Client: How does a nanobody grip a site that combines a strand's polar backbone, hydrophobic patches and positive charges? The target is a DUF2442 domain-containing protein from a Parachlamydiaceae bacterium.

Target: MSSFRHRPLAKKVEFNEECMSVEFLDGRKIIVPLVYFPRLFQANERERADYVISGGGVGLHWESLDEDISVENLLLGFMDTDGHFSQSA

Starting nanobody: DVQLVESGGGLVNPGGSLRLSCAASGRTVSSLLNGWFRQAPGKEREFVVAIKAPIIIEDAVSLEGRFTISRDNAKNTVYLQINSLRPEDTAVYYCASAPNYDLGYADRADAWDYWGQGTLVTVSS

Predicted starting complex, target first:
């Protein structure tokens, strides 16, 4: 039986020049352009890689960039009028 | 109040490529969650990929990066580019749309309100 209500949880994050990819424990992947995350877009490779996964996969945190991303907000597609995703939980 | 018509299916050799189209009417594709499912003979319909621009969610394990969703707002059309085709990709491909924005449920067929009639892709073996 397919999982009916399981919320995907982040397993790892990868980057290329244009996009961030968040891989989930269930094997799905979300892909989002970096331009919507200006601090990550401007960060170098080391800064982008220096993240922690919080809450067992519900959040992503970059301490050196003061950046927090909610997996729920990514899945709901919330963006403000300037094209930025909501950062608060 | 949304109608979807798929096209572009056909017979292709292994390793080939194919682009499927999903022409929408009734609402603009930019206001909807758009996605693709497929159903191989004797199997249940399975999720392939969805877009609520600029965000894409895909079944990364089974697709291995070979499937790319895109859209053309001027033509009100959603596309599925399929590369490096394999015999196991043989299926009827369905486009779907929904006003619901929760990408976490995109892999569930019951989360989608509107469906096309399907287009057959056959990869020779």
């Amino acid at each position: 039986m397919s999982s009916f209500r399981h919320r995907p949880l982040a397993k790892k994050v990868e980057f290329n020049e244009e996009c961030m990819s968040v891989e989930f424990l269930d094997g799905r992947k979300i892909i989002v352009p970096l331009v919507y995350f200006p601090r990550l877009f401007q960060a170098n490779e080391r800064e982008r890689a220096d993240y922690v996964i919080s809450g067992g996969g519900v959040g992503l945190h970059w301490e050196s960039l003061d950046e927090d991303i909610s997996v729920e907000n990514l899945l709901l597609g919330f963006m403000d009028t300037d094209g930025h995703f909501s950062q608060s939980a | 109040d949304v109608q979807l018509v798929e096209s572009g299916g056909g017979l292709v050799n292994p390793g080939g490529s194919l682009r499927l189209s999903c022409a929408a009417s009734g609402r603009t594709v930019s206001s909807l969650l758009n996605g693709w499912f497929r159903q191989a003979p004797g199997k249940e319909r399975e999720f392939v990929v969805a877009i609520k621009a600029p965000i894409i969610i895909e079944d990364a394990v089974s697709l291995e990066g070979r499937f790319t969703i895109s859209r053309d707002n001027a033509k009100n059309t959603v596309y599925l580019q399929i590369n490096s085709l394999r015999p196991e990709d043989t299926a009827v491909y369905y486009c779907a749309s929904a006003p619901n924005y929760d990408l976490g449920y995109a892999d569930r067929a019951d989360a989608w309100d509107y469906w096309g009639q399907g287009t057959l892709v056959t990869v020779s073996s």

Consultant: It needs to satisfy polar groups while covering greasy ones. All structures here are computed rather than measured, as is every verdict on binding. Numbering runs sequentially along each chain, without an antibody scheme. Each variant is built on and compared with the incumbent, the best design so far.

Client: What happens with arginine in place of Leu103, in the binder's CDR3?

Consultant: Predicted binding is much weaker. Leu103 rests against target Leu75, and their backbones share a hydrogen bond. With arginine, no reliable pose emerges, suggesting that this hydrophobic spot resists a charge.

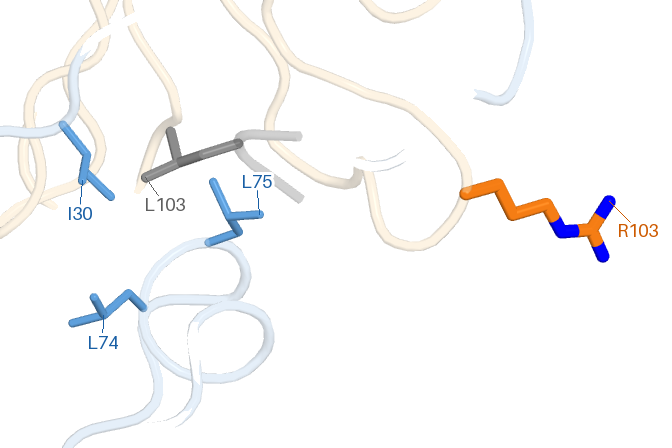
Arginine (orange) in place of Leu103 (gray), overlaid on the earlier pose, with target Ile30, Leu74 and Leu75 (blue). Only one of the repeated predictions is pictured each time, with dashes for its possible hydrogen bonds; the text counts only contacts that most of the models share.

Client: And alanine in place of Ile55 in CDR2, with tryptophan in place of Tyr101 in CDR3?

Consultant: The model finds this far less likely to bind and cannot place it confidently. Ile55 nestles among target Ile30, Val32 and Phe85, while Tyr101 only grazes the target. Alanine probably leaves a hollow, though either mutation could be responsible.

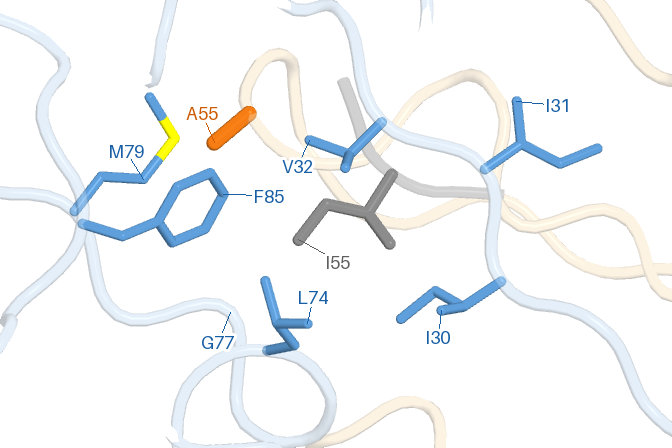
Alanine in place of Ile55, overlaid on the earlier pose, with target Ile30, Val32 and Phe85.

Client: Glycine in place of Pro54, in CDR2?

Consultant: Predicted binding is much stronger, and this becomes the incumbent. Proline leans on target Pro33 and Tyr36, which glycine merely brushes. However, the binder's Ala53 backbone now hydrogen-bonds to that tyrosine, and Ile55 packs against it. Removing the rigid ring plausibly lets the loop settle.

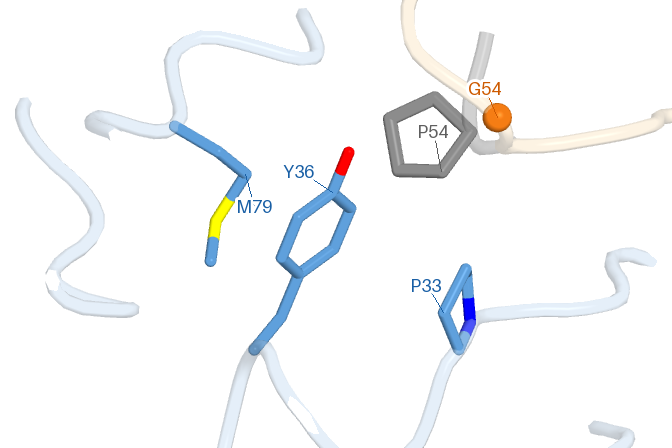
Glycine in place of Pro54, with target Pro33 and Tyr36.

Client: Asparagine in place of Lys52, glutamate in place of Asp102 and histidine in place of Tyr105?

Consultant: That is less likely to bind, by the model. The pose shifts, and CDR2 loses Lys52's hydrogen bond to the backbone of target Leu76, perhaps because asparagine is too short. Glu102 keeps its predecessor's contact with that leucine, while His105 loses a faint one with target Arg5.

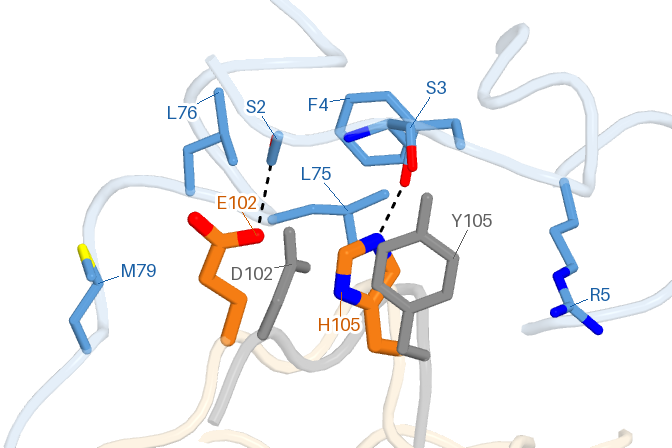
Glutamate in place of Asp102 and histidine in place of Tyr105, with target Arg5 and Leu76.

Client: Phenylalanine in place of Ile56, tryptophan in place of Asp102 and asparagine in place of Gly104?

Consultant: Much weaker predicted binding, with no dependable pose. Ile56 and Gly104 make backbone hydrogen bonds to target Ile31 and Arg28 respectively, and Asp102 meets target Leu76. Every replacement is larger, so crowding is possible, but its source is unclear.

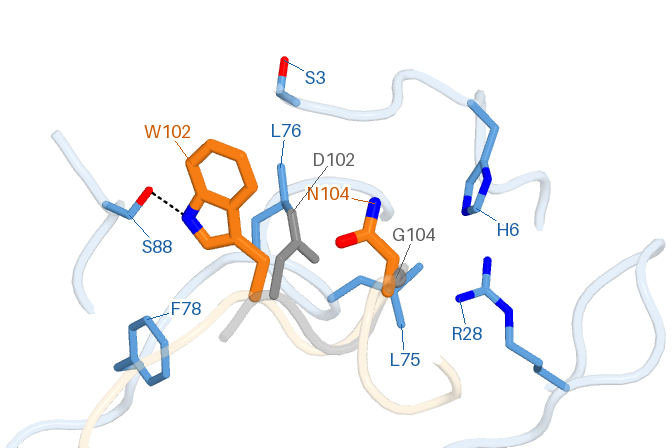
Asparagine in place of Gly104 and tryptophan in place of Asp102, with target Arg28 and Leu76.

Client: Leucine in place of Gly54, with glycine in place of Tyr105?

Consultant: Predicted binding is weaker. Leucine restores packing against target Pro33 and Tyr36, but the binder's Ala53 loses its hydrogen bond, apparently a poor trade. Tyr105's light touch on target Arg5 also goes.

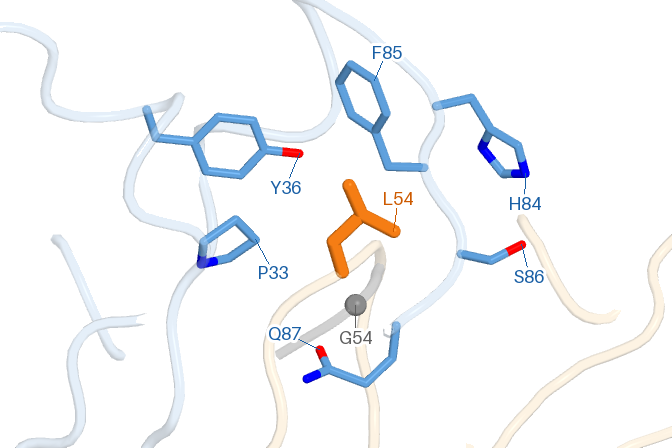
Leucine in place of Gly54, with target Pro33 and Tyr36.

Client: Within CDR3, leucine in place of Tyr101, threonine in place of Leu103 and leucine in place of Asp107?

Consultant: By the model, this is far less likely to bind, and its placement is uncertain. Tyr101 and Asp107 only skim the target, so the loss of Leu103's packing against target Leu75 is the main suspect, although it isn't isolated here.

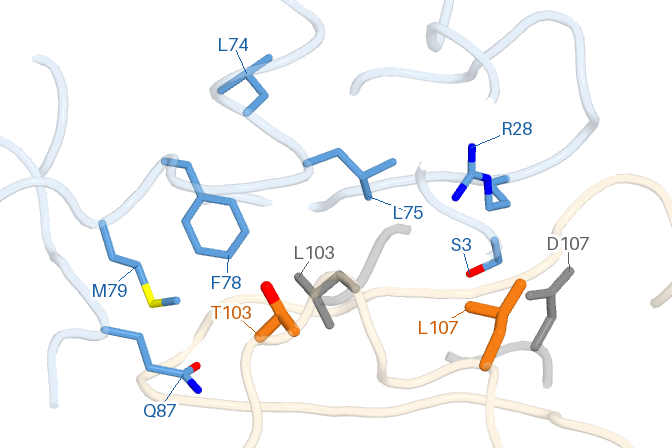
Threonine in place of Leu103 and leucine in place of Asp107, with target Arg28 and Leu75.

Client: Phenylalanine in place of Gly54, with threonine in place of Arg108?

Consultant: Predicted binding weakens sharply. The ring lies against target Pro33 and Tyr36, but the binder's Ala53 and Ile55 both lose hold of that tyrosine, again suggesting that bulk obstructs the loop. Thr108, in CDR3, hardly reaches target Ser3.

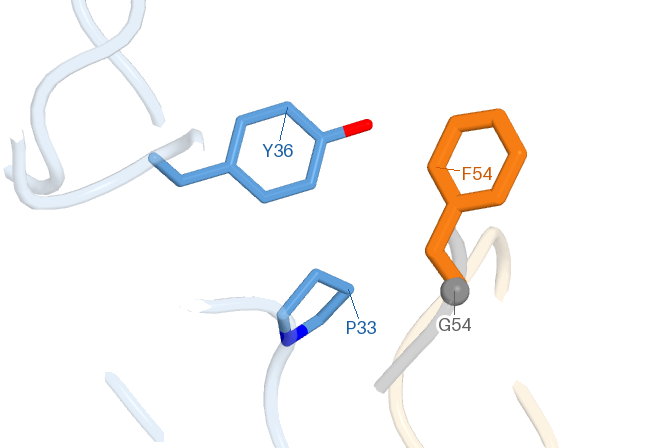
Phenylalanine in place of Gly54, with target Pro33 and Tyr36.

Client: Asparagine in place of Asp59, arginine in place of Asn100 and valine in place of Asp102?

Consultant: The model rates it less likely to bind. Binder positions 59 and 100 make little contact either way, and Val102 still meets target Leu76. Leu103, though, stops packing against target Leu75, which may outweigh Tyr105's new contacts with target Ser3 and Phe4.

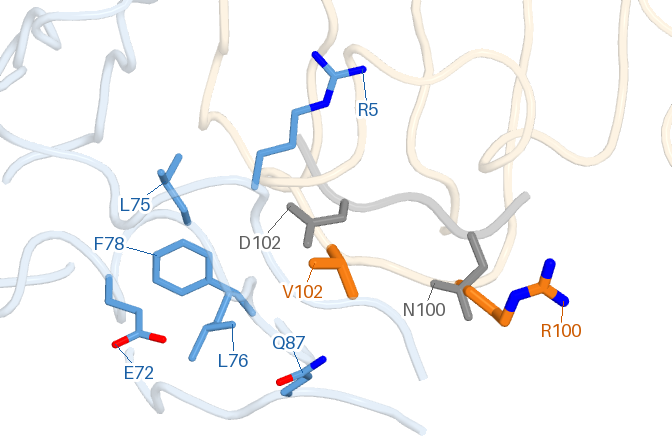
Valine in place of Asp102 and arginine in place of Asn100, with target Leu75, Leu76 and Phe78.

Client: Leucine in place of Ile57, tyrosine in place of Glu58 and glycine in place of Tyr101?

Consultant: Predicted binding is stronger, and all three mutations carry forward. In CDR2, Leu57 sits against target Arg28, Ile30 and Leu75, which isoleucine only grazes. Tyr58 keeps the backbone bond to target Lys29 and covers target Ile31, while Gly101 gives up a marginal contact. Better hydrophobic fit may explain it, but framework contacts also rearrange, and the binder's Asp59 gains a salt bridge to target Arg5.

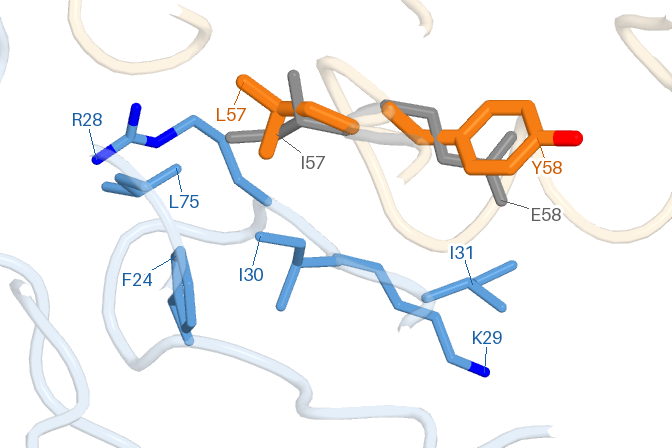
Leucine in place of Ile57 and tyrosine in place of Glu58, with target Arg28 through Ile31 and Leu75.

Client: Histidine in place of Gly54?

Consultant: It is less likely to bind, by the model. Histidine presses on target Pro33, and the bond from the binder's Ala53 to target Tyr36 disappears again, this time through a lone mutation.

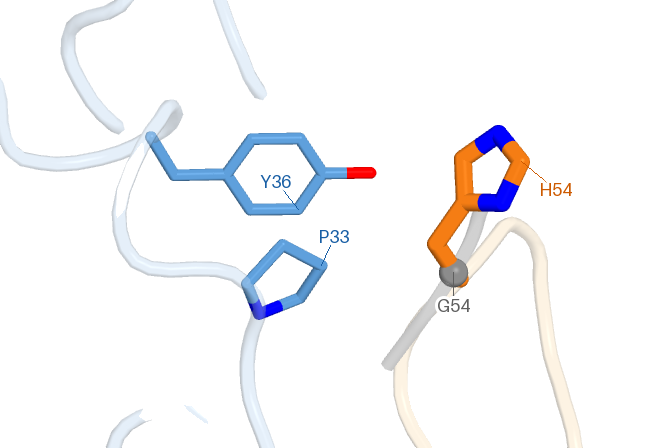
Histidine in place of Gly54, with target Pro33 and Tyr36.

Client: Serine in place of Asp102?

Consultant: Predicted binding is about the same, so the incumbent stays. Aspartate by now only brushes target Leu76, and serine is similarly peripheral, so the charge seems dispensable.

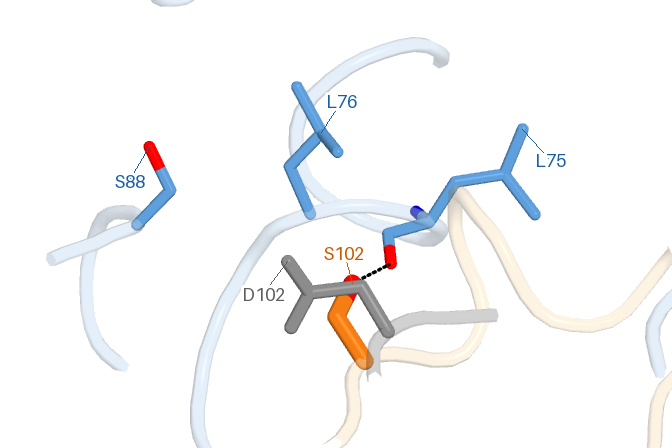
Serine in place of Asp102, with target Leu75 and Leu76.

Client: Valine in place of Arg108?

Consultant: The model finds it about as likely to bind, and it isn't kept. Both side chains merely skim the target's amino terminus.

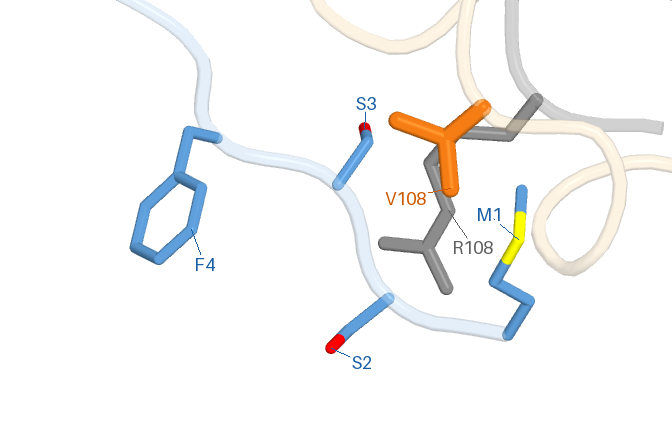
Valine in place of Arg108, with target Met1 through Phe4.

Client: Tryptophan in place of Ile56?

Consultant: Predicted binding is far weaker, with no trustworthy pose. Ile56 pairs its backbone with target Ile31. Beta-branched isoleucine favors strand geometry, which a bulky ring may upset, consistent with the earlier variant carrying phenylalanine here.

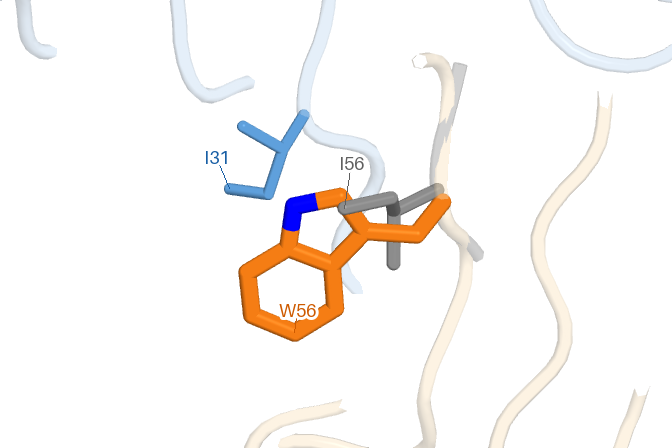
Tryptophan in place of Ile56, with target Ile31.

Client: Glutamine in place of Asp59, with leucine in place of Gly104?

Consultant: This is more likely to bind, by the model, and becomes the incumbent. Leu104 retains the backbone bond that glycine now makes with target Leu75 and adds packing against target Pro8, Glu72, Leu75 and Leu76. Gln59 forfeits the salt bridge to target Arg5, while the binder's Asp107 gains one to target Arg28. Covering the helical patch probably helps, though the mutations aren't separated.

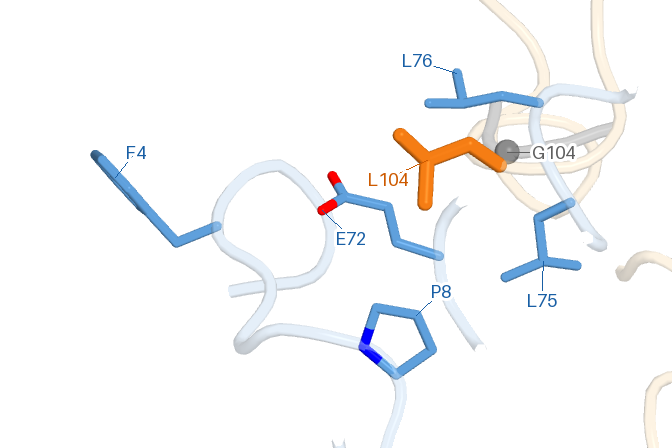
Leucine in place of Gly104, with target Pro8, Glu72, Leu75 and Leu76.

Client: Glycine in place of Ala53, with tyrosine in place of Arg108?

Consultant: Predicted binding is essentially unchanged, and the incumbent stands. Glycine preserves the hydrogen bond to target Tyr36, which uses the binder's backbone, and Tyr108 scarcely meets target His6.

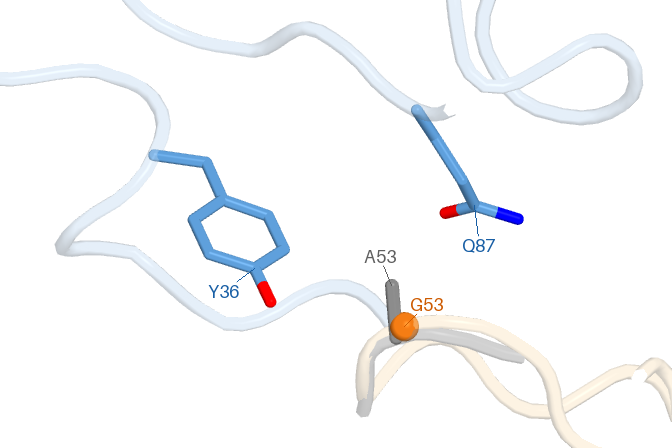
Glycine in place of Ala53, with target Tyr36 and Gln87.

Client: Which design is best overall?

Consultant: The one carrying Gly54, Leu57, Tyr58, Gln59, Gly101 and Leu104. Its interface is confidently modelled, and its predicted binding is much stronger than the starting nanobody's.

Its sequence: DVQLVESGGGLVNPGGSLRLSCAASGRTVSSLLNGWFRQAPGKEREFVVAIKAGIILYQAVSLEGRFTISRDNAKNTVYLQINSLRPEDTAVYYCASAPNGDLLYADRADAWDYWGQGTLVTVSS

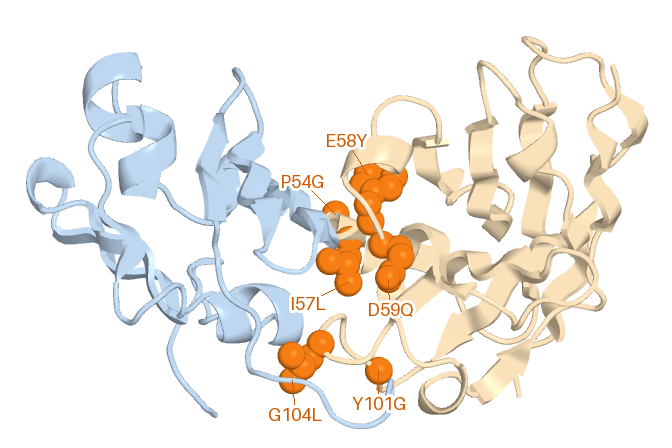
The final complex, with the target pale blue, the binder pale orange and mutated side chains as orange spheres.

Client: So what does this target want from a binder?

Consultant: The predictions favor backbone pairing flanked by fitted hydrophobic side chains. Binder Ile56, Tyr58 and Val61 pair with target Ile31, Lys29 and Gly27, while aliphatic Ile55 and Leu57 pack alongside and Tyr58's ring covers the strand. Glycine at binder position 54 appears to let its neighbors reach target Tyr36. In CDR3, Leu103 and Leu104 clasp the helix around target Leu75. Binder Glu64 and Asp107 add salt bridges to target Lys29 and Arg28.

The predictions disfavor proline or bulk at binder position 54, large aromatics at 56, polar replacements for Leu103 and, less certainly, trimming Ile55. Position 108 looks tolerant, and 102 accepts serine. Judge any new contact by what it costs the neighboring residues.